# Substitutions in a helical minibinder against a C-GCAxxG-C-C family protein

The starting design was a 91-residue minibinder that laid its second and third helices against a C-GCAxxG-C-C family protein from Erysipelotrichaceae. Nothing here was measured: every structure and every effect on binding was computed.

Target sequence: MSESLLEINVKHHYQNNNYNCAETMIMACNDTFQLNLPEYTSKLMAGFGSGLYTGNLCGALVGCTSALSFMMVESKAHETEKLPYAQRLLVRNFRTLLTDTQCAKLKSIHHTQEERCLPTVLLAAKALNQTLAQLQEDGLLKAEYDYSSLQG

Starting binder sequence: SLRFYRESLAAIEALAREMEGKDKPTIFAAFDKLAREIRARKRRLEREIGDPAELEELRRQYDVLKREQSRQKNQLLVEAHQREEARARRQ

The two are predicted to dock like this:
């Protein structure tokens, strides 16, 4: 099956730009959806690698959440009525494809010396694409970004 | 400045033409290199500019260039992927 543009960009950033999973995801989303994020954005993600460097919450999920928030939130979380719904949908889709949200568990399943966590980040990208496609259909994403890669 | 914007945009457009038909690794390498070059020029100009209004315009120009570069790269990547998939189906 065809890889999505998001998966193409995820693979590139993870394999070639020395980014952790969270940095990879937000930068790949930035490229794919033309978010035009500030240059400092990847620095905000750096601390979420390796499950907060403690094996906890998956950095790929954090990156997905950060991109989703940017695509939905105009001003504040509490002024974005459907944000909790959207985030719950993302986590549900993530768990469907990956089973767990904890980095330690995901590494035990998906990590190899050769690919590191690339399989996990690619599955997270699939989960995010599924979520964004539904949110776009529901009219919940901000209109100024490029969602053309979600069709097909 | 205007020269920075015009030259950078022309470089993006020229690279996009050069990358037509290339594979994904080639496209990524070329665009990553160009992105680094444009950023380096932008950073040098930031150090030379004292006028806040001129600095704001430089940053706006850079944002436009980043979006255009990403748009051109994305189109090329999609086309390259489609060619790879077509070849795979025939084999």
């Amino acid at each position: 099956m065809s890889e999505s543009l998001l998966e193409i960009n995820v693979k590139h950033h993870y394999q070639n730009n020395n980014y952790n999973c969270a940095e990879t995801m937000i930068m790949a989303c930035n490229d794919t959806f033309q978010l035009n994020l500030p240059e400092y954005t990847s620095k905000l993600m750096a601390g979420f690698g390796s499950g907060l460097y403690t094996g906890n919450l998956c950095g790929a999920l954090v990156g997905c959440t950060s991109a989703l928030s940017f695509m939905m939130v105009e001003s504040k979380a509490h002024e974005t009525e459907k944000l909790p719904y959207a985030q719950r949908l993302l986590v549900r889709n993530f768990r469907t494809l990956l089973t767990d949200t904890q980095c330690a568990k995901l590494k035990s399943i998906h990590h190899t010396q050769e690919e590191r966590c690339l399989p996990t980040v690619l599955l997270a990208a699939k989960a995010l694409n599924q979520t964004l496609a539904q949110l776009q259909e529901d009219g919940l994403l901000k209109a100024e970004y490029d969602y053309s890669s979600l069709q097909g | 400045s205007l020269r920075f914007y015009r030259e950078s945009l022309a470089a993006i457009e020229a690279l996009a033409r050069e990358m037509e038909g290339k594979d994904k690794p080639t496209i990524f390498a070329a665009f990553d290199k160009l992105a680094r070059e444009i950023r380096a020029r932008k950073r040098r100009l930031e150090r030379e500019i004292g006028d806040p209004a001129e600095l704001e315009e430089l940053r706006r120009q850079y944002d436009v260039l980043k979006r255009e570069q990403s748009r051109q790269k994305n189109q090329l990547l999609v086309e390259a992927h489609q060619r790879e998939e077509a070849r795979a189906r025939r084999q």

On binder helix 2, K24 and F28 rested against target I8, while F28 and D32 met target H12 through packing and a hydrogen bond, respectively. Binder R39 and K42 formed salt bridges with target E39.

Binder helix 3 ran from target E39, hydrogen-bonded by Y62, past target N36 to target D31, which was held by S70, K73 and N74. Binder N74, L77 and V78 gathered around target L5, and H81 and E85 reached the target's N-terminal loop.

Each variant was compared with its parent, the best design at that point. Target residues are labelled as such; all others belong to the binder.

## R39A+R71E+K73N

The R39A+R71E+K73N variant was judged far worse than the parent in predicted binding. R39 and K73 had formed salt bridges with target E39 and D31, respectively, while R71 had only grazed target Q34. No reliable complex emerged. Stripping positive charge from a face opposite acidic residues was a plausible cause, although no single substitution could be blamed.

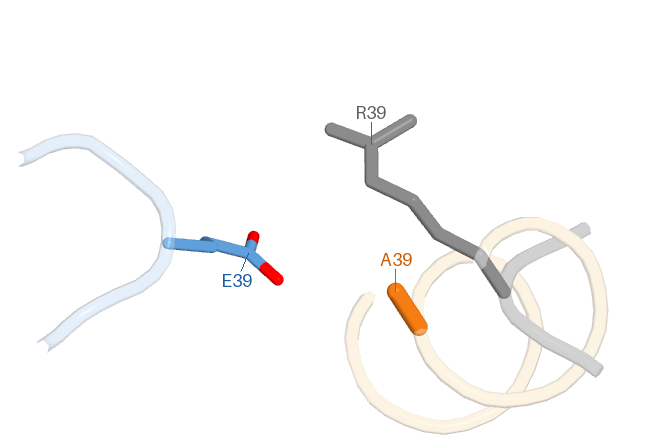
R39A beside target E39, with the old side chain in gray, the new one in orange and target residues in blue. Here and below, any dashes link polar atoms that lie close in one sampled model; the discussion ignores those that don't recur across predictions.

## F28M

Within the binder, F28M sharply decreased predicted affinity. The phenyl ring had lain against target I8 and H12, and with methionine the binder could not be placed with confidence. Hydrophobic character alone was apparently insufficient at this helix 2 position.

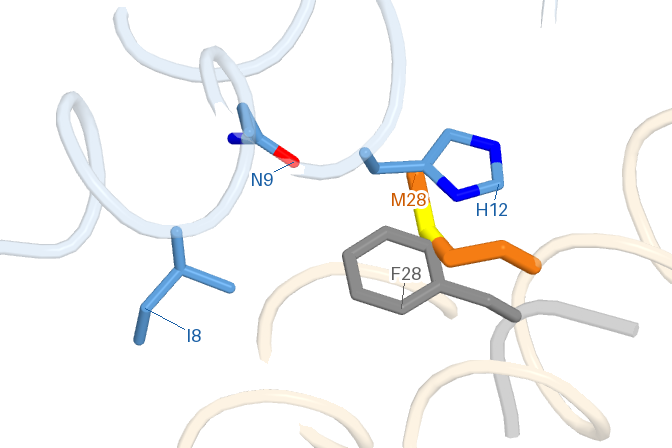
F28M with target I8, N9 and H12.

## D32N

With D32N, the binder was predicted to hold the target much less tightly. D32, on helix 2, had hydrogen-bonded to target H12, and the variant had no dependable bound arrangement. Asparagine is similar in size but neutral, which suggested that the histidine needed the charge or the stronger hydrogen-bond acceptor offered by a carboxylate.

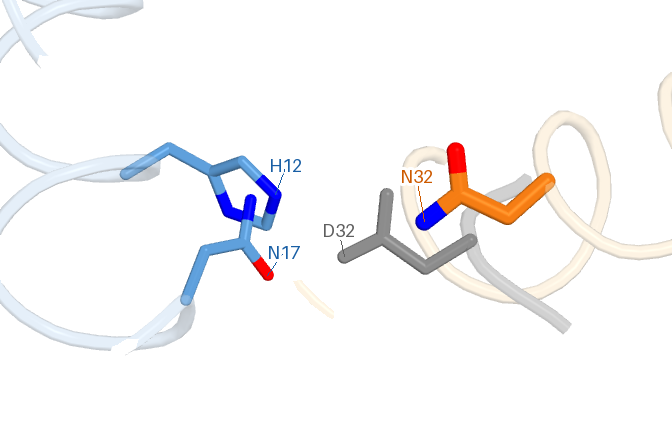
D32N with target H12 and N17.

## D63F+H81Y

For D63F+H81Y, computed binding went down. On helix 3, F63 packed against target N36, which aspartate had scarcely reached. Y81 preserved the histidine's contacts with target E3 and I8, adding packing against target M1 and a hydrogen bond to target S2. However, K24 left target I8, and E85 lost its bond to the target S2 backbone. Those losses may have outweighed the new contacts.

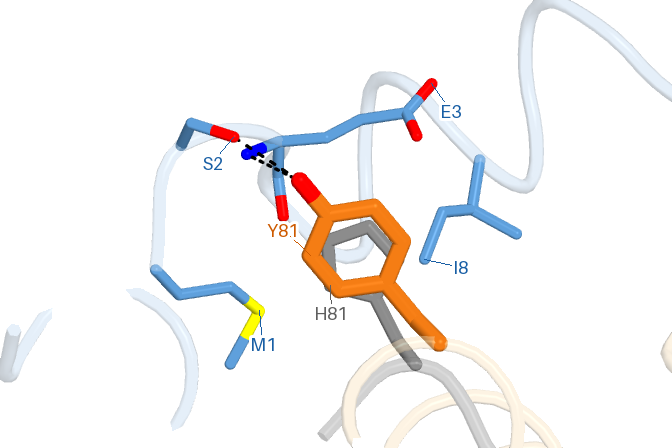
H81Y with target M1, S2, E3 and I8.

## D63R

Following D63R, the complex showed essentially unchanged predicted binding, and the parent was retained. The longer arginine leaned on target N36, where aspartate had made only glancing contact. It formed no salt bridge, perhaps explaining why reversing the charge mattered so little.

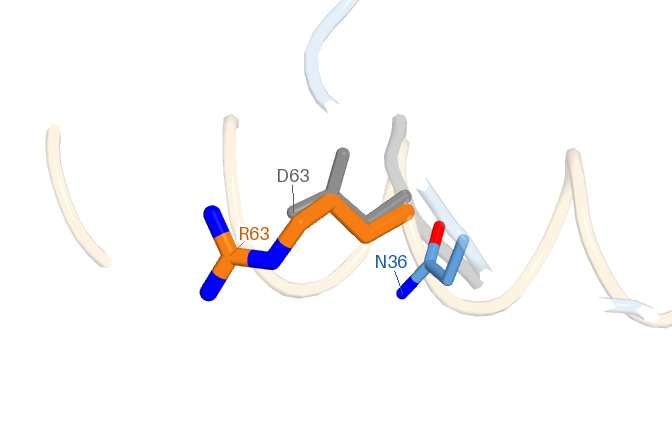
D63R beside target N36.

## F28V+R71Y

Set against the parent, F28V+R71Y was judged far worse in modelled binding. F28 had covered target I8 and H12, whereas R71 had merely brushed target Q34. Valine may have been too short to replace the ring, but the variant gave no trustworthy complex, and the tyrosine's share remained unknown.

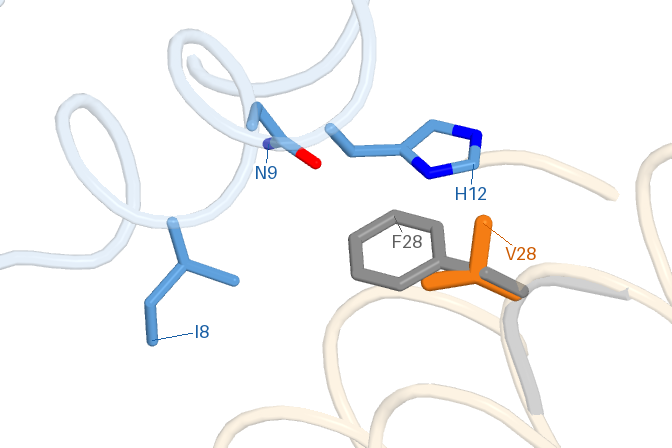
F28V overlaid on the parent's pose, with target I8, N9 and H12.

## R67Q+L77Q

Within helix 3, R67Q+L77Q greatly decreased the binder's expected affinity. R67 had lain against target N36 and L77 against target L5, and the variant's placement was uncertain. A polar amide is generally a poor partner for leucine, so Q77 may have suited target L5 badly, although shortening residue 67 could also have contributed.

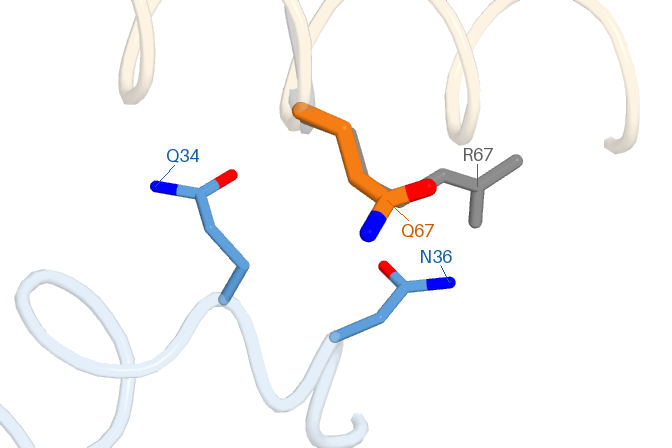
R67Q with target Q34 and N36.

## N74F

With N74F, the modelled binder appeared to bind far less tightly. N74 had both touched target L5 and hydrogen-bonded to the target D31 backbone. A phenyl side chain cannot make that bond and needs more room. Either might explain the result, but there was no convincing bound structure to distinguish them.

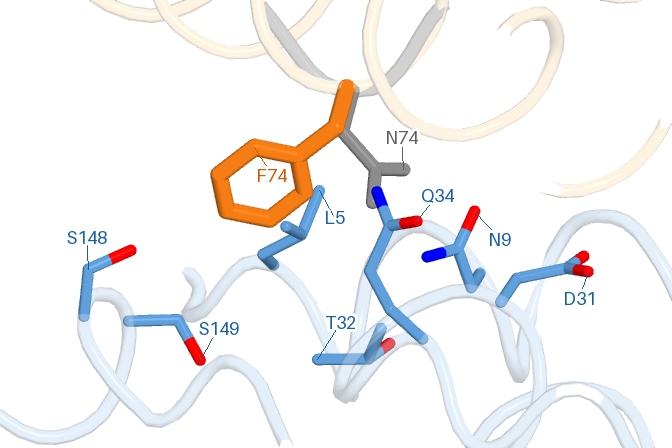
N74F overlaid on the parent's pose, with target L5, N9, D31, T32, Q34, S148 and S149.

## L77Y+E85N

For L77Y+E85N, predicted binding fell steeply. L77 had adjoined target L5, while E85 had contacted target M1 and bonded to the target S2 backbone. The new contacts could not be assigned reliably. Tyrosine may have crowded the leucine patch, or the shorter asparagine may have fallen short of the terminal loop.

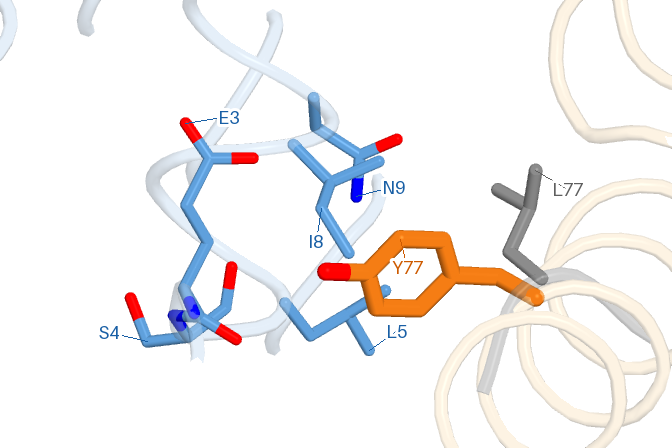
L77Y overlaid on the parent's pose, with target E3, S4, L5, I8 and N9.

## K24M+D63R+H81F

Following K24M+D63R+H81F, the complex showed impaired computed binding. M24 hardly reached target I8, against which lysine had packed. F81 still lay against target E3 and I8 but lacked the histidine's bond to the target E3 backbone. R63 again met target N36. Since D63R alone had been neutral, suspicion fell on the other two substitutions.

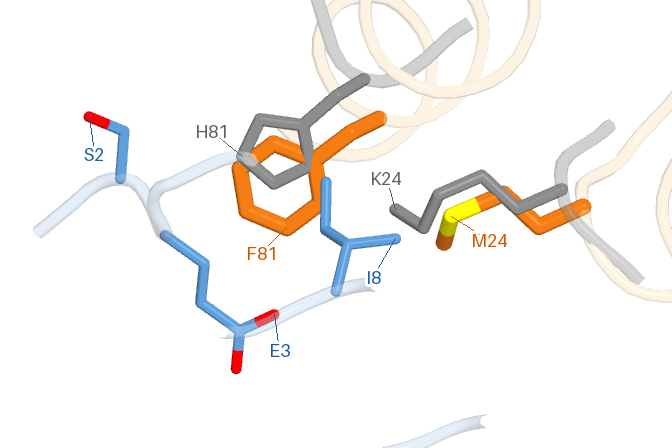
H81F and K24M with target S2, E3 and I8.

## F28Q+H81N

The F28Q+H81N variant was judged about equivalent to the parent in predicted binding and was not carried forward. Q28 kept contact with target H12 but not target I8. N81 gave up packing against target E3, yet retained the bond to its backbone and the contact with target I8.

Elsewhere, K24 gained a salt bridge to target E3 and L77 reached target I8, while E85 lost its bond to the target S2 backbone. These shifts may have balanced out. A ring at position 28 was thus dispensable in this combination, though the contacts did not establish why glutamine was tolerated here when methionine alone was not.

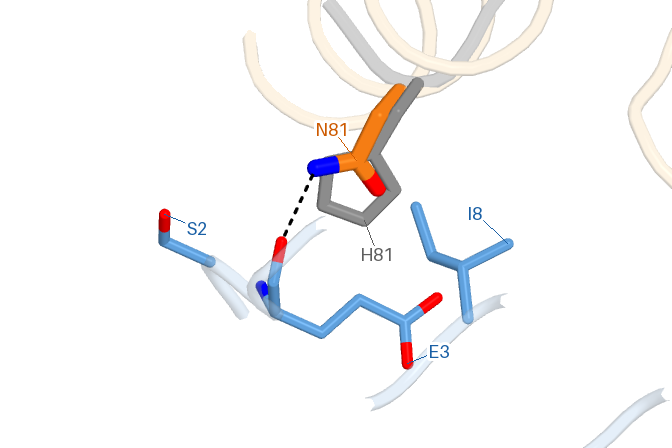
H81N with target S2, E3 and I8.

## K42M+R71F

Within the binder, K42M+R71F decreased computed affinity. M42 lost the lysine's salt bridge to target E39 and found no steady partner, while F71, like the arginine, only skimmed target Q34, also brushing target D146. R43 took up a bridge to target E39 and K66 bonded to target N36, but K24 slipped off target I8. The hydrophobic replacements apparently offered little in return for the charges removed.

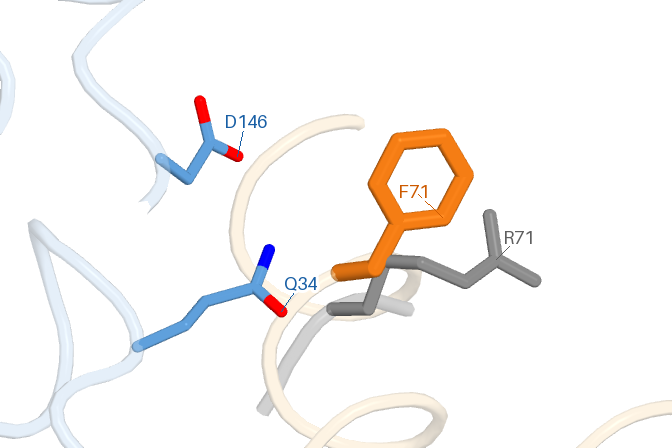
R71F with target Q34 and D146.

## R67K+N74L+E85I

With R67K+N74L+E85I, the binder was expected to bind much less tightly. In the parent, these residues had packed against target N36, L5 and M1, respectively; the variant had no well-defined docking. Leucine and isoleucine side chains could not reproduce the bonds from N74 and E85 to the target backbone. The result agreed with N74F in suggesting a polar requirement at position 74, without isolating it.

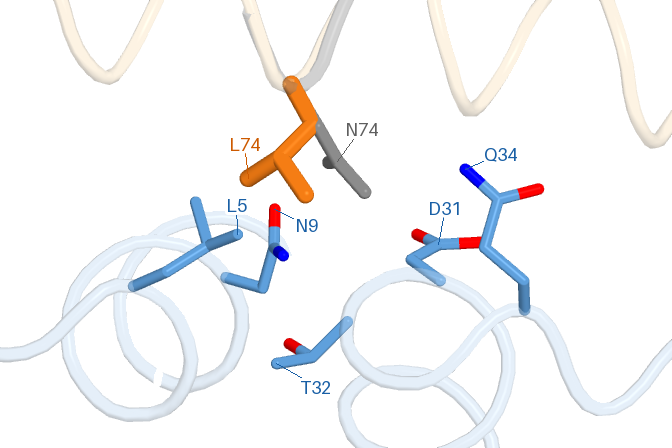
N74L overlaid on the parent's pose, with target L5, N9, D31, T32 and Q34.

## K73R

For K73R, predicted binding went up, and this variant replaced the starting design as the parent. Both side chains formed a salt bridge from helix 3 to target D31, so the type of contact did not explain the gain. Arginine's longer reach and planar guanidinium group may have fitted the carboxylate better.

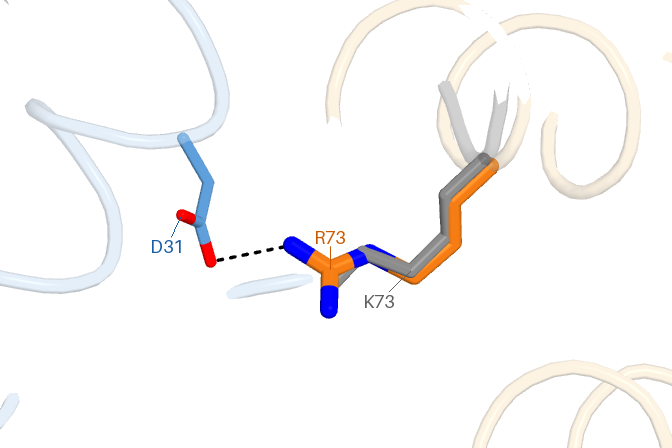
K73R beside target D31.

## R39Y

Following R39Y, modelled binding was about unchanged, and the substitution was not kept. Tyrosine packed against target E39 in place of the arginine's salt bridge, while distant H81 lost its bond to the target E3 backbone. Packing therefore seemed able to stand in for charge at binder position 39.

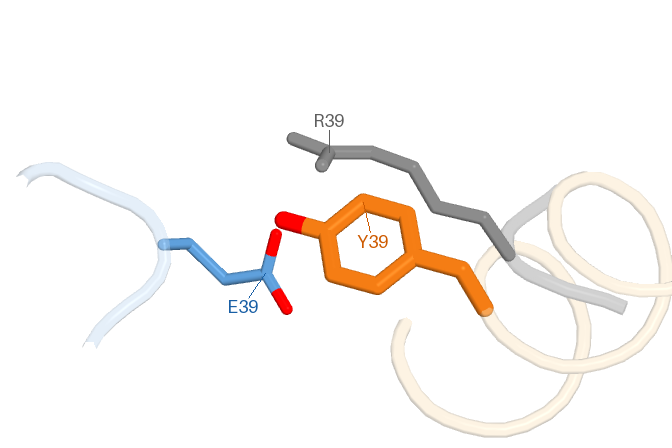
R39Y beside target E39.

## D63R+K66R

Compared with the parent, D63R+K66R was judged better in predicted binding, and both substitutions were carried forward. Residue 63 lay against target N36 before and after. K66 had been at the fringe of target N36, L37 and E39, whereas R66 settled against target E39.

Elsewhere, the comparison showed gains of a K42 salt bridge to target E39, S70 packing against target D31 and an N74 bond to target N9. Hydrogen bonds from Y62 to target E39 and from E85 to the target S2 backbone were lost. The earlier neutrality of D63R pointed toward K66R or the pairing, but K66R was never tested alone.

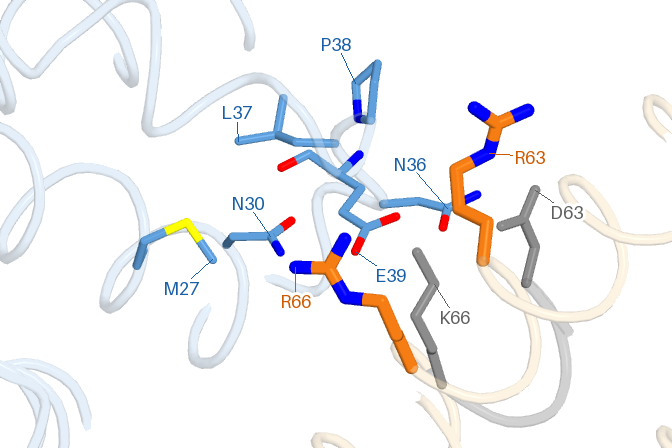
K66R and D63R with target M27, N30, N36, L37, P38 and E39.

## L2A+Q69R+S70I

Within the binder, L2A+Q69R+S70I increased predicted affinity, and all three substitutions were kept. Neither position 2, on helix 1, nor position 69 made a lasting target contact before or after. S70 had touched target D31 and hydrogen-bonded to target Q34, whereas I70 packed against both.

Around target E39, Y62 regained its hydrogen bond and added packing, R39 exchanged its salt bridge for packing, K42 lost its bridge and R66 lost its packing. Isoleucine's larger nonpolar surface may have suited the methylene groups of target D31 and Q34, although indirect effects of the other substitutions could not be excluded.

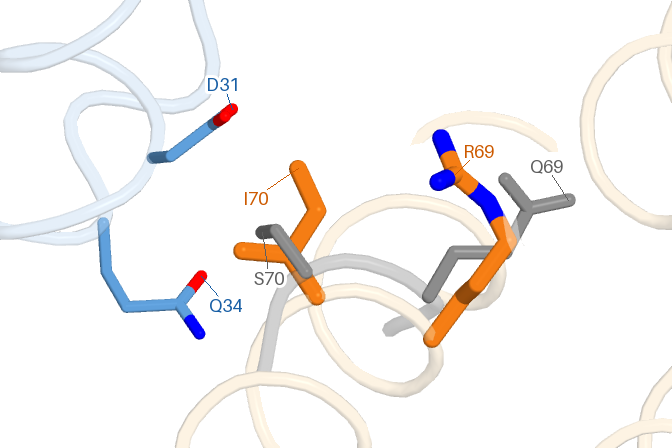
S70I and Q69R with target D31 and Q34.

## The final design

The best design overall was L2A+D63R+K66R+Q69R+S70I+K73R, whose predicted binding was far better than that of the starting design.

Final binder sequence: SARFYRESLAAIEALAREMEGKDKPTIFAAFDKLAREIRARKRRLEREIGDPAELEELRRQYRVLRRERIRQRNQLLVEAHQREEARARRQ

In its confidently modelled interface, R66 hydrogen-bonded to target N36 and formed a salt bridge with target E39. R73 bridged to target D31 and bonded to target N9, while the backbones of R63 and R67 bonded to target N36 and Q34, respectively. F28, D32, N74 and H81 made their original contacts.

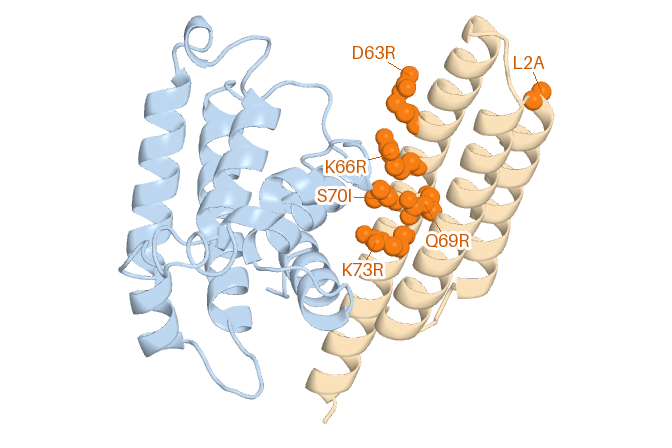
The final complex, with the target in pale blue, the binder in pale orange and side chains that differ from the start as orange spheres.

## What this target wants from a binder

The predictions favored arginines along helix 3 facing target D31, N36 and E39, most clearly at position 73 and, in combination with R63, at position 66. Between them, isoleucine at 70 belonged to a favorable set of substitutions. Binder position 39 accepted either arginine or tyrosine.

They also favored keeping aspartate at 32 opposite target H12, a compact hydrogen-bonding asparagine at 74, and phenylalanine at 28, although glutamine served there alongside N81. Less directly, they supported lysines at 24 and 42, leucine at 77 near target L5, and histidine or asparagine at 81 to bond with the target E3 backbone.

The clearest things to avoid were methionine at 28, a neutral amide at 32 and a bulky ring at 74, along with removing several positive charges at once from the face that met the target's acidic residues.